Our target is the ribonuclease P protein component from Pseudomonadota, possibly one domain of it, and here is its sequence: MGDQSPDVDQADHHFRDAYRLRKTDEYSSVFAFKRAIKGRYLIVHFRPNGGDTARLGVVVAKKLARRAVERNRIKRVVREGFRLQRGTLPALDMIVRLHRPLKDATRTSVHEDLSGLLRRLPG
Our binder is a nanobody of 117 residues, and this is the design we begin from: QVQLVESGGGLVQAGGSLRLSCAASGITISKYTMAWYRQDPGKQRALVARIFMGGITNYDDSVKGRFTISRDNAKNTVHLQMNSLKPEDTAVYYCNAEDIFEMEEYWGQGTQVTVSS

The predicted pose of the binder on its target:
């Protein structure tokens, strides 16, 4: 049976997208729902998605983290924390965003902030 | 340099209609969340209507069913159609552009809407 690149690529694409918000429309839909919870460094915006799994978008504004390396590091910490807890999260689309600089914050502080916020999600 | 220029305000009788326009330069509005705010004397600006990049809209409850926000990405303009106007709609209306990803905002200088009874 043909296992050509197109079929594998589509499976990889759908699998990789299963837990991520990618399109501007998906981000807008979450923001327009107007539900959010605020932690020390992070804010989680969320909405029910009608599906069976949580999905994540991450936003780090340049004015809060000027260097791309720093922004990517923050995004990676958030994505890893989400991935570790995803199986217990309610079926919400969520955007995790930085709302203040991380001057003195450690990786552990950001991880703890995220974990606390995820426990406060409804459902 | 980013500029937002409002037009279309003026004096109208209650029950009438106005169409506000906001011409943008220095940004491509298709990449922005666009909004109209109003300001009453002595008060802070309050959201009236918002249109997100994906086309989703939010309205203040007091204007739902009467006002419609729309965007024309080709002309780089945003509009607020204001129908069934009431004297309490009297205010200065401001166009707003927000990059919700970078937390940056731009404002117009405002246009006066006056609704007489």

This protein is the partner of the RNA that trims precursor tRNAs. Nothing here has been measured at the bench: the structures are computed, and each effect is called from how a prediction model rates the interface. Binder residues are numbered straight along the chain, not by an antibody scheme.

The site is a helix carrying T24, D25, Y27, S28, S29, F31 and A32, with K34 just after it, then V59 to K63, and R97 on a strand. So it is part greasy, part polar, and rich in positive charge. In the starting model, the binder's second loop (CDR2) covers the helix: F52 rests on S28, F31 and A32, M53 on T24, I56 on S28 and S29, and N58 on K34. In the third loop (CDR3), I100 meets F31, F101 sits against Y27 and V59, E102 reaches K62, and M103 lies along A61, K63 and R97. Each candidate below is built on the best design so far, which I call the parent.

Our first candidate carries K31->T/N58->Y/M103->G. Once these are introduced, the binder is predicted to become a much weaker binder, so the parent stays. K31, in CDR1, has no steady contact to lose. N58 sits on the target's K34, and M103 covers A61, K63 and R97 while its backbone hydrogen-bonds to K63. The model no longer places the new residues with confidence. Glycine has no side chain to replace methionine's cover, which may contribute, but the three changes can't be separated.

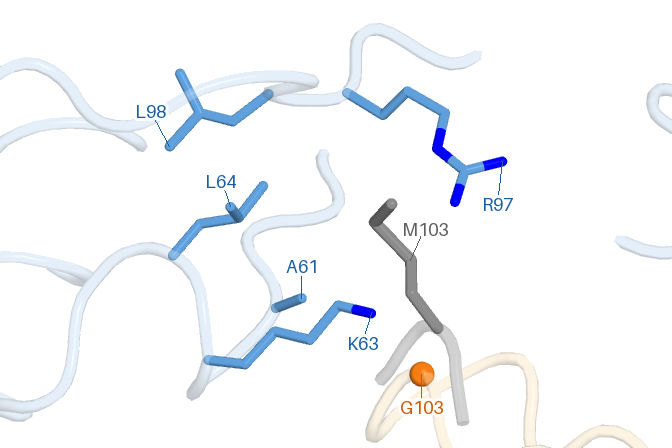
M103->G laid onto the earlier design's pose, old side chain gray, new one orange, and target residues A61, K63, L64, R97 and L98 blue. Throughout, dashed lines are the polar contacts of just the one model drawn; the text follows the consensus of the predictions, so the two can differ.

Next comes I56->V/F101->N/E102->Q. After these substitutions, the binder is predicted to show a large loss in affinity relative to the parent, which we keep. I56 touches S28 and S29, F101 sits on Y27 and V59, and E102's side chain hydrogen-bonds to the backbone of K62. None of this survives in a pose we can trust. One likely factor is that asparagine is polar and lacks the aromatic ring that suits Y27.

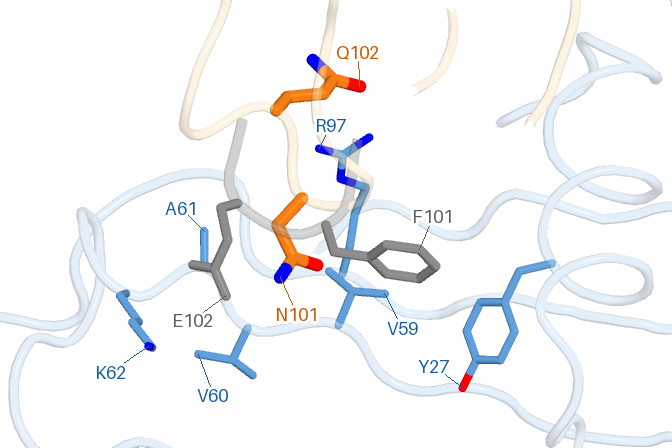
F101->N and E102->Q laid onto the earlier design's pose, with target residues Y27, V59, A61 and K62 among those drawn.

Now F52->Y/T57->I/I100->M. Relative to the parent, this trio is predicted to favor complex formation with the target, a plain gain, and it becomes the new parent. Y52 still rests on F31 and A32 but drops S28. I57, like T57 before it, has no steady contact, and M100 stays on F31 as I100 did. The aromatic and greasy character is kept, but these contacts don't explain the gain, and we can't say which change earns it.

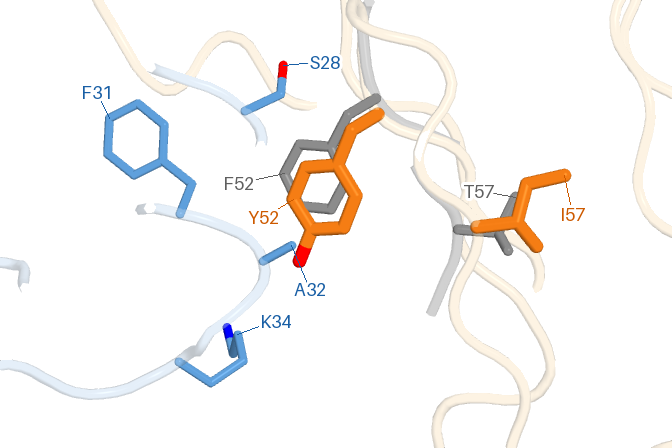
F52->Y and T57->I in CDR2, with target residues S28, F31, A32 and K34.

On that parent we try R50->T/I56->N/F101->A. After the change, the predicted affinity for the target is much lower, and the parent stands. R50 sits near K34, a like charge, so losing it should not hurt by charge alone. I56 touches S28, S29 and A32, and F101 now covers Y27, F31 and V59. The candidate has no reliable pose. Alanine is far smaller than phenylalanine, so lost cover over those three residues is a plausible part of the story.

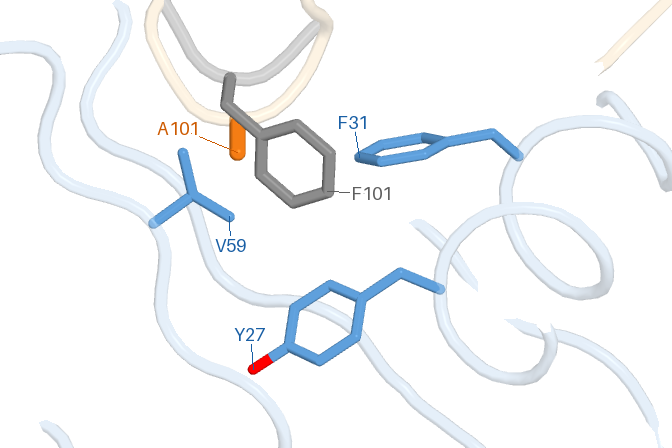
F101->A in CDR3, with target residues Y27, F31 and V59.

A single substitution next, I29->V in CDR1. Under it, the interface with the target is predicted to become neither stronger nor weaker, and the parent is kept. Neither side chain has a steady contact with the target. Isoleucine and valine are both greasy and close in size, so a quiet result is what we might expect.

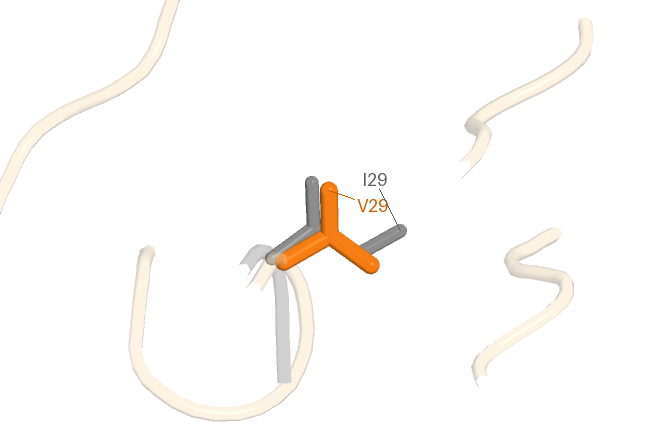
I29->V in CDR1, where no target residue is close enough to be drawn.

Another single one, M53->P in CDR2. Once it is introduced, the binder is predicted to become neither a tighter nor a weaker binder, so the parent doesn't change. P53 still rests on T24, and its backbone now hydrogen-bonds to S28, a bond that G54's backbone made before. Around it, Y52 picks up S28 and M100 picks up T24 and Y27, while F101 lets go of V59 and R50 moves away from K34. Gains and losses may simply offset each other.

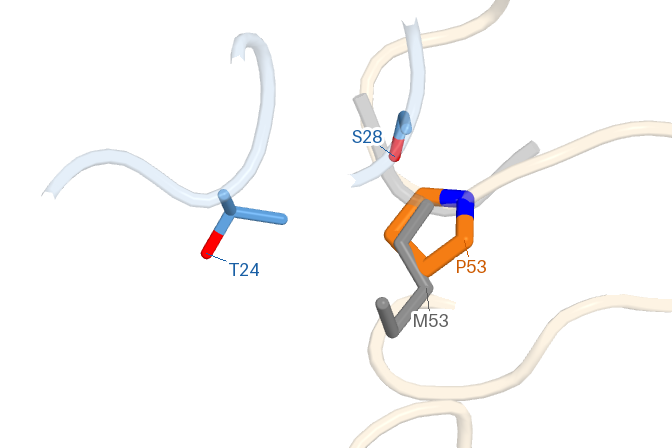
M53->P in CDR2, with target residues T24 and S28.

Then Y52->L/N58->H/F101->Y. After these, the binder is predicted to show a large loss in affinity relative to the parent, which remains. In the parent, Y52 covers F31 and A32, N58 only grazes A32, and F101 sits on Y27, F31 and V59. The new arrangement isn't modelled with confidence. Leucine gives up the aromatic ring facing F31, which may matter, though three changes arrive together.

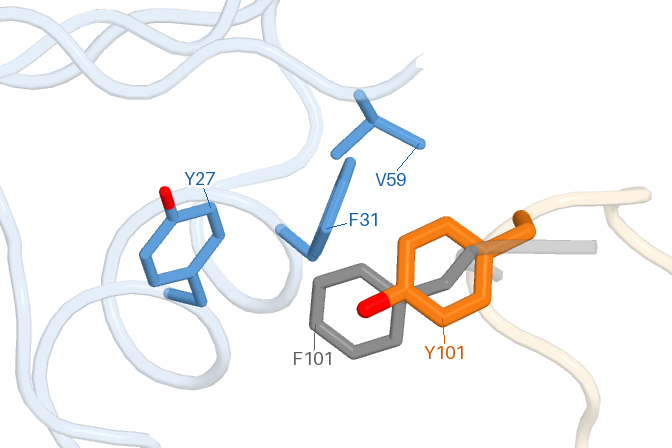
F101->Y in CDR3, with target residues Y27, F31 and V59.

Here position 52 is changed alone: Y52->N. Relative to the parent, it is predicted to disfavor complex formation with the target, strongly, and the parent holds. Y52 lies on F31 and A32, and with asparagine the model finds no dependable placement. The small polar side chain probably can't replace an aromatic one against F31. This time the loss belongs to one substitution.

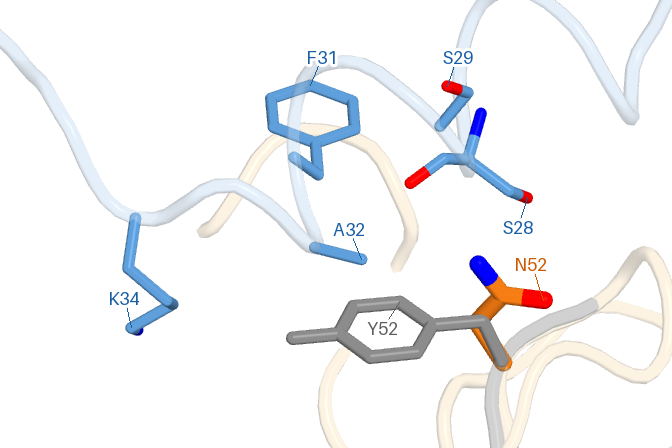
Y52->N laid onto the earlier design's pose, with target residues S28, S29, F31, A32 and K34.

Next, M53->L/F101->L/E102->P. After this change, the predicted affinity for the target is much lower, and the parent stays. M53 touches T24, F101 covers Y27, F31 and V59, and E102's side chain bonds to K62's backbone. Again there is no pose to rely on. Proline has no acidic group to offer K62, a likely cost, but F101->L could matter just as much.

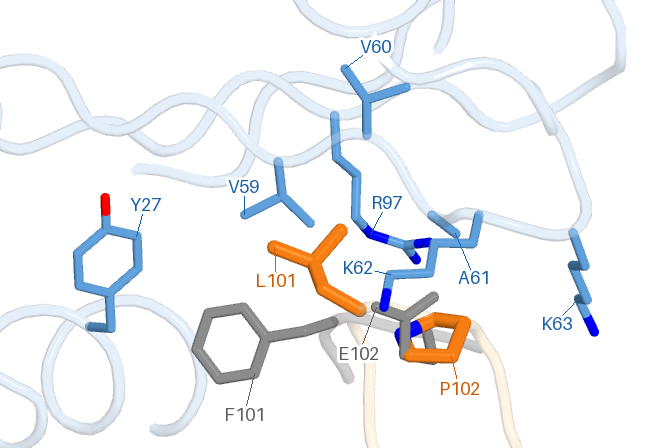
F101->L and E102->P laid onto the earlier design's pose, with target residues Y27, V59, K62 and K63 among those drawn.

We go on to Y52->A/I56->V/F101->Y. Under this set, the interface with the target is predicted to become much weaker, so the parent is kept. Y52 rests on F31 and A32, I56 on S28, S29 and A32, and F101 on Y27, F31 and V59; the model can't settle any of the replacements. Alanine leaves little side chain to cover F31, which may explain part of it.

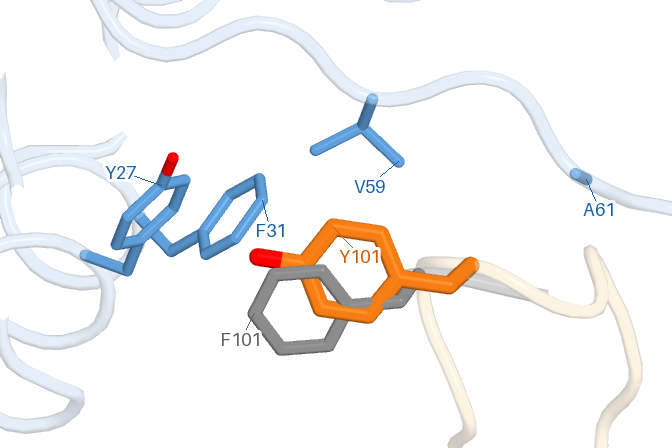
F101->Y laid onto the earlier design's pose, with target residues Y27, F31, V59 and A61.

Position 52 alone again, now Y52->L. Once it is introduced, the binder is predicted to become a much weaker binder, and the parent stands. Tyrosine's contacts with F31 and A32 are no longer modelled reliably. Leucine is greasy and not small, so grease alone seems not to be enough; the aromatic ring is the likely difference.

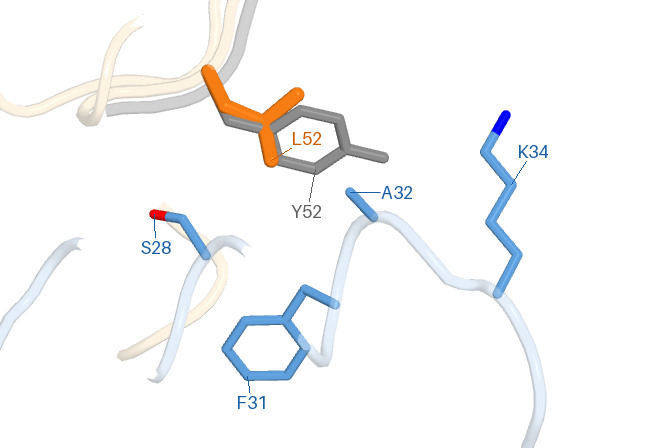
Y52->L in CDR2, with target residues S28, F31, A32 and K34.

The next candidate brings M53->P back, as M53->P/N58->Q/E104->D. After these, the binder is predicted to show a plain gain in affinity over the parent, and it takes over as parent. P53 again rests on T24, with its backbone bonded to S28. Q58 lies on A32, and its side chain hydrogen-bonds to A32's backbone, where N58 only grazed it. D104 comes just within reach of K63. M53->P alone was neutral, so the extra may come from Q58's longer amide side chain, from D104, or from the combination.

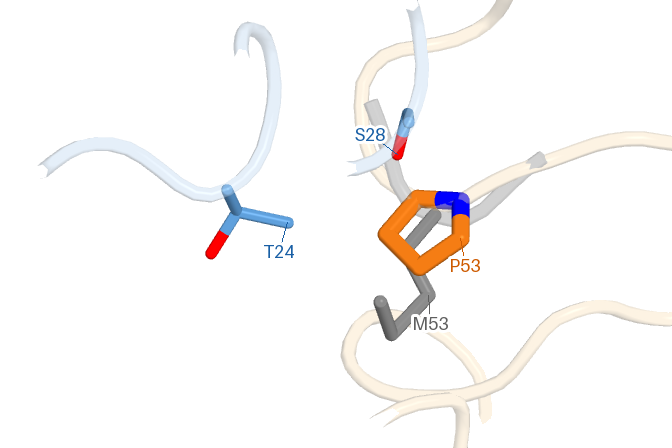
M53->P in CDR2, with target residues T24 and S28.

On this parent, I29->V/Y52->F/M100->I. Relative to the parent, the trio is predicted to disfavor complex formation with the target, a plain loss rather than a large one, and the parent stays. V29 touches nothing, as before. F52 keeps S28 and A32 but loses F31. I100 keeps only F31, where M100 also reached T24 and Y27, and P53's backbone bond to S28 goes too. Isoleucine's shorter reach may account for some of this.

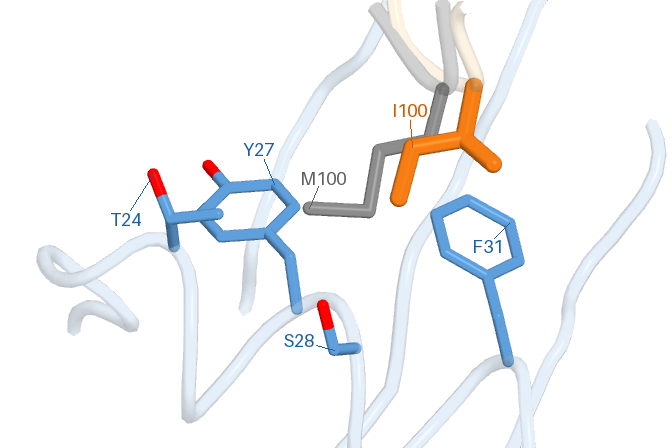
M100->I in CDR3, with target residues T24, Y27, S28 and F31.

Now three in CDR3: E102->Y/M103->W/D104->E. After the change, the predicted affinity for the target is much lower, and the parent is unchanged. Contacts are still modelled here. Y102 stays on K62 but is bonded backbone to backbone, W103 spreads over F31, V59, A61 and R97 while M103's backbone bond to K63 disappears, and E104 rests on K62. P53 also loses its bond to S28. More contact area doesn't rescue it; losing E102's negative charge beside K62 may be one cost.

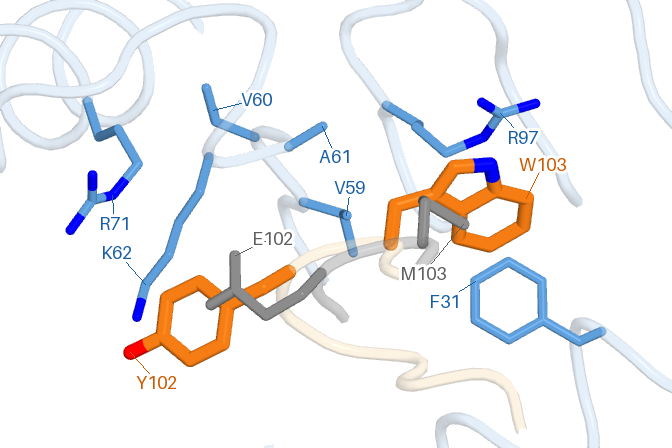
E102->Y and M103->W in CDR3, with target residues F31, V59, A61, K62 and R97 among those drawn.

A single substitution at the tip of CDR2, G54->R. Under it, the interface with the target is predicted to become much weaker, so the parent is retained. G54 just brushes D25. Arginine's charge is opposite to D25's, which might sound attractive, yet the model finds no trustworthy pose. The likeliest reason is size: a long side chain where there was none.

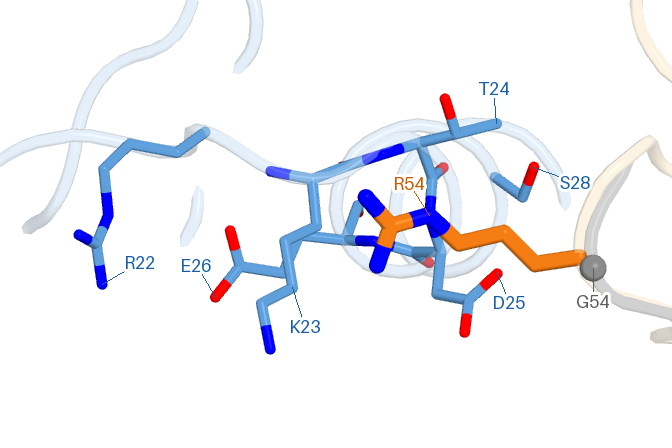
G54->R laid onto the earlier design's pose, with target residues T24, D25, E26 and S28 among those drawn.

Then P53->G/G54->I/D104->N. Once these are introduced, the binder is predicted to become a much weaker binder, and the parent stays. P53 rests on T24 with its backbone bonded to S28, G54 brushes D25, and D104 brushes K63. None is placed confidently afterwards. Bulk at position 54 may again be a problem, though here it comes with two other changes.

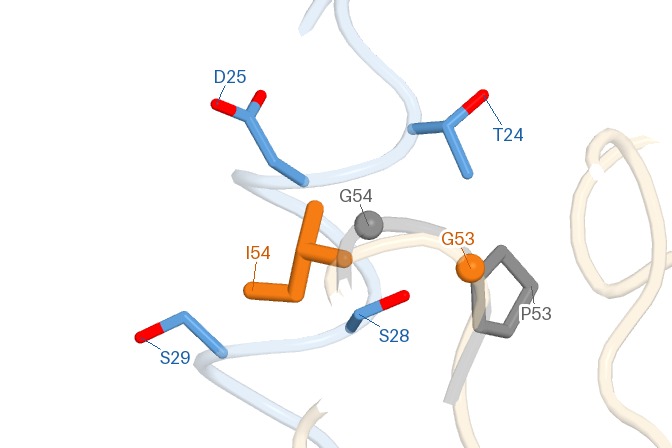
P53->G and G54->I in CDR2, with target residues T24, D25, S28 and S29.

Next, P53->I/I56->V/D104->H. After these, the binder is predicted to show a large loss in affinity relative to the parent, which we keep. P53 has its T24 contact and S28 bond, I56 sits on S28 and S29, and D104 is near K63. The model can't place the replacements reliably. Histidine lacks aspartate's negative charge beside K63, a possible factor, but that contact was slight and the trio can't be untangled.

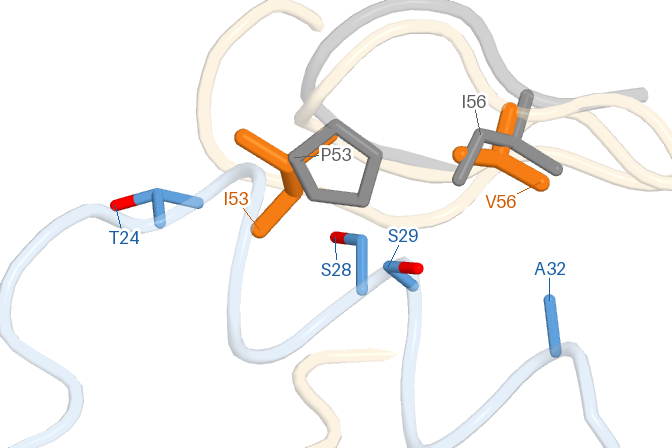
P53->I and I56->V in CDR2, with target residues T24, S28, S29 and A32.

And T33->V, alone, in CDR1. Relative to the parent, it is predicted to favor complex formation with the target, a plain gain, and it is carried forward. Neither threonine nor valine has a steady contact with the target, so the contacts don't explain the result. An indirect effect within the nanobody is possible, but the model doesn't show us one.

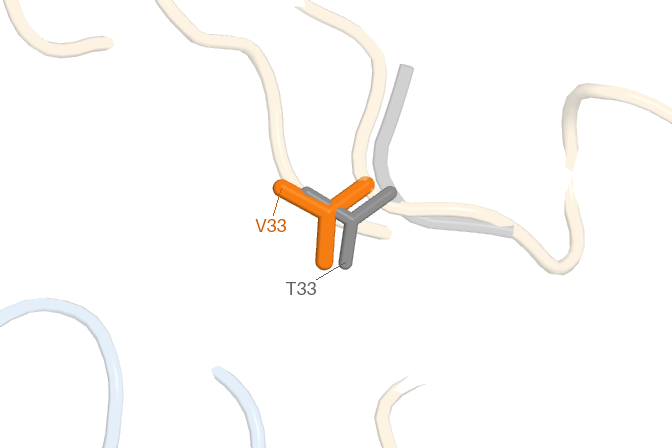
T33->V in CDR1, where no target residue is close enough to be drawn.

That T33->V design is the best overall, with a large predicted improvement over the start and an interface modelled with moderate confidence: QVQLVESGGGLVQAGGSLRLSCAASGITISKYVMAWYRQDPGKQRALVARIYPGGIIQYDDSVKGRFTISRDNAKNTVHLQMNSLKPEDTAVYYCNAEDMFEMDEYWGQGTQVTVSS

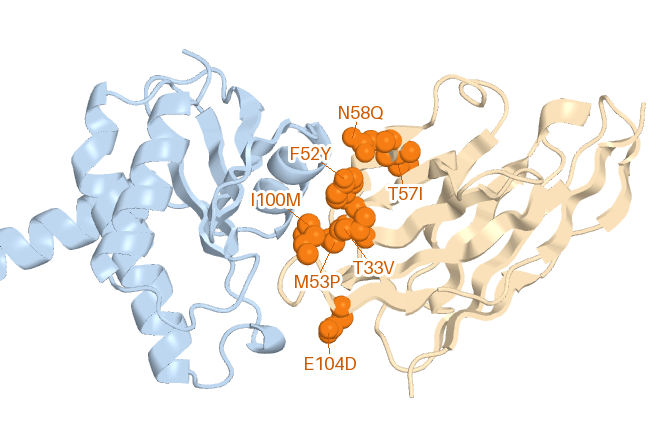
The whole final complex, target pale blue and binder pale orange, with the side chains that differ from the start as orange spheres.

So what does this target want from a binder, as far as the predictions go? At position 52 they favor an aromatic side chain over F31 and A32: leucine and asparagine each fail alone, and tyrosine came in with a winning trio. At 101 they favor keeping phenylalanine against Y27; asparagine, alanine, leucine and tyrosine all appear in losing sets, though never alone. At 100, methionine looks preferable to isoleucine, again only from combinations.

At 102, keep the glutamate that bonds to K62's backbone, and at 103 the methionine beside A61 and R97; every set that changes them loses, but none isolates them. At 58, glutamine bonding to A32 looks promising, and at 53 proline is at least harmless. Leave 54 as glycine, since arginine alone is costly there. Isoleucine at 56 is best left in place, because each set that alters it does badly. Aspartate at 104 suits the lysines, but its own share is unproven. Finally, don't ignore residues away from the interface: 29 tolerates valine, while valine at 33 is predicted to help for reasons the contacts don't reveal.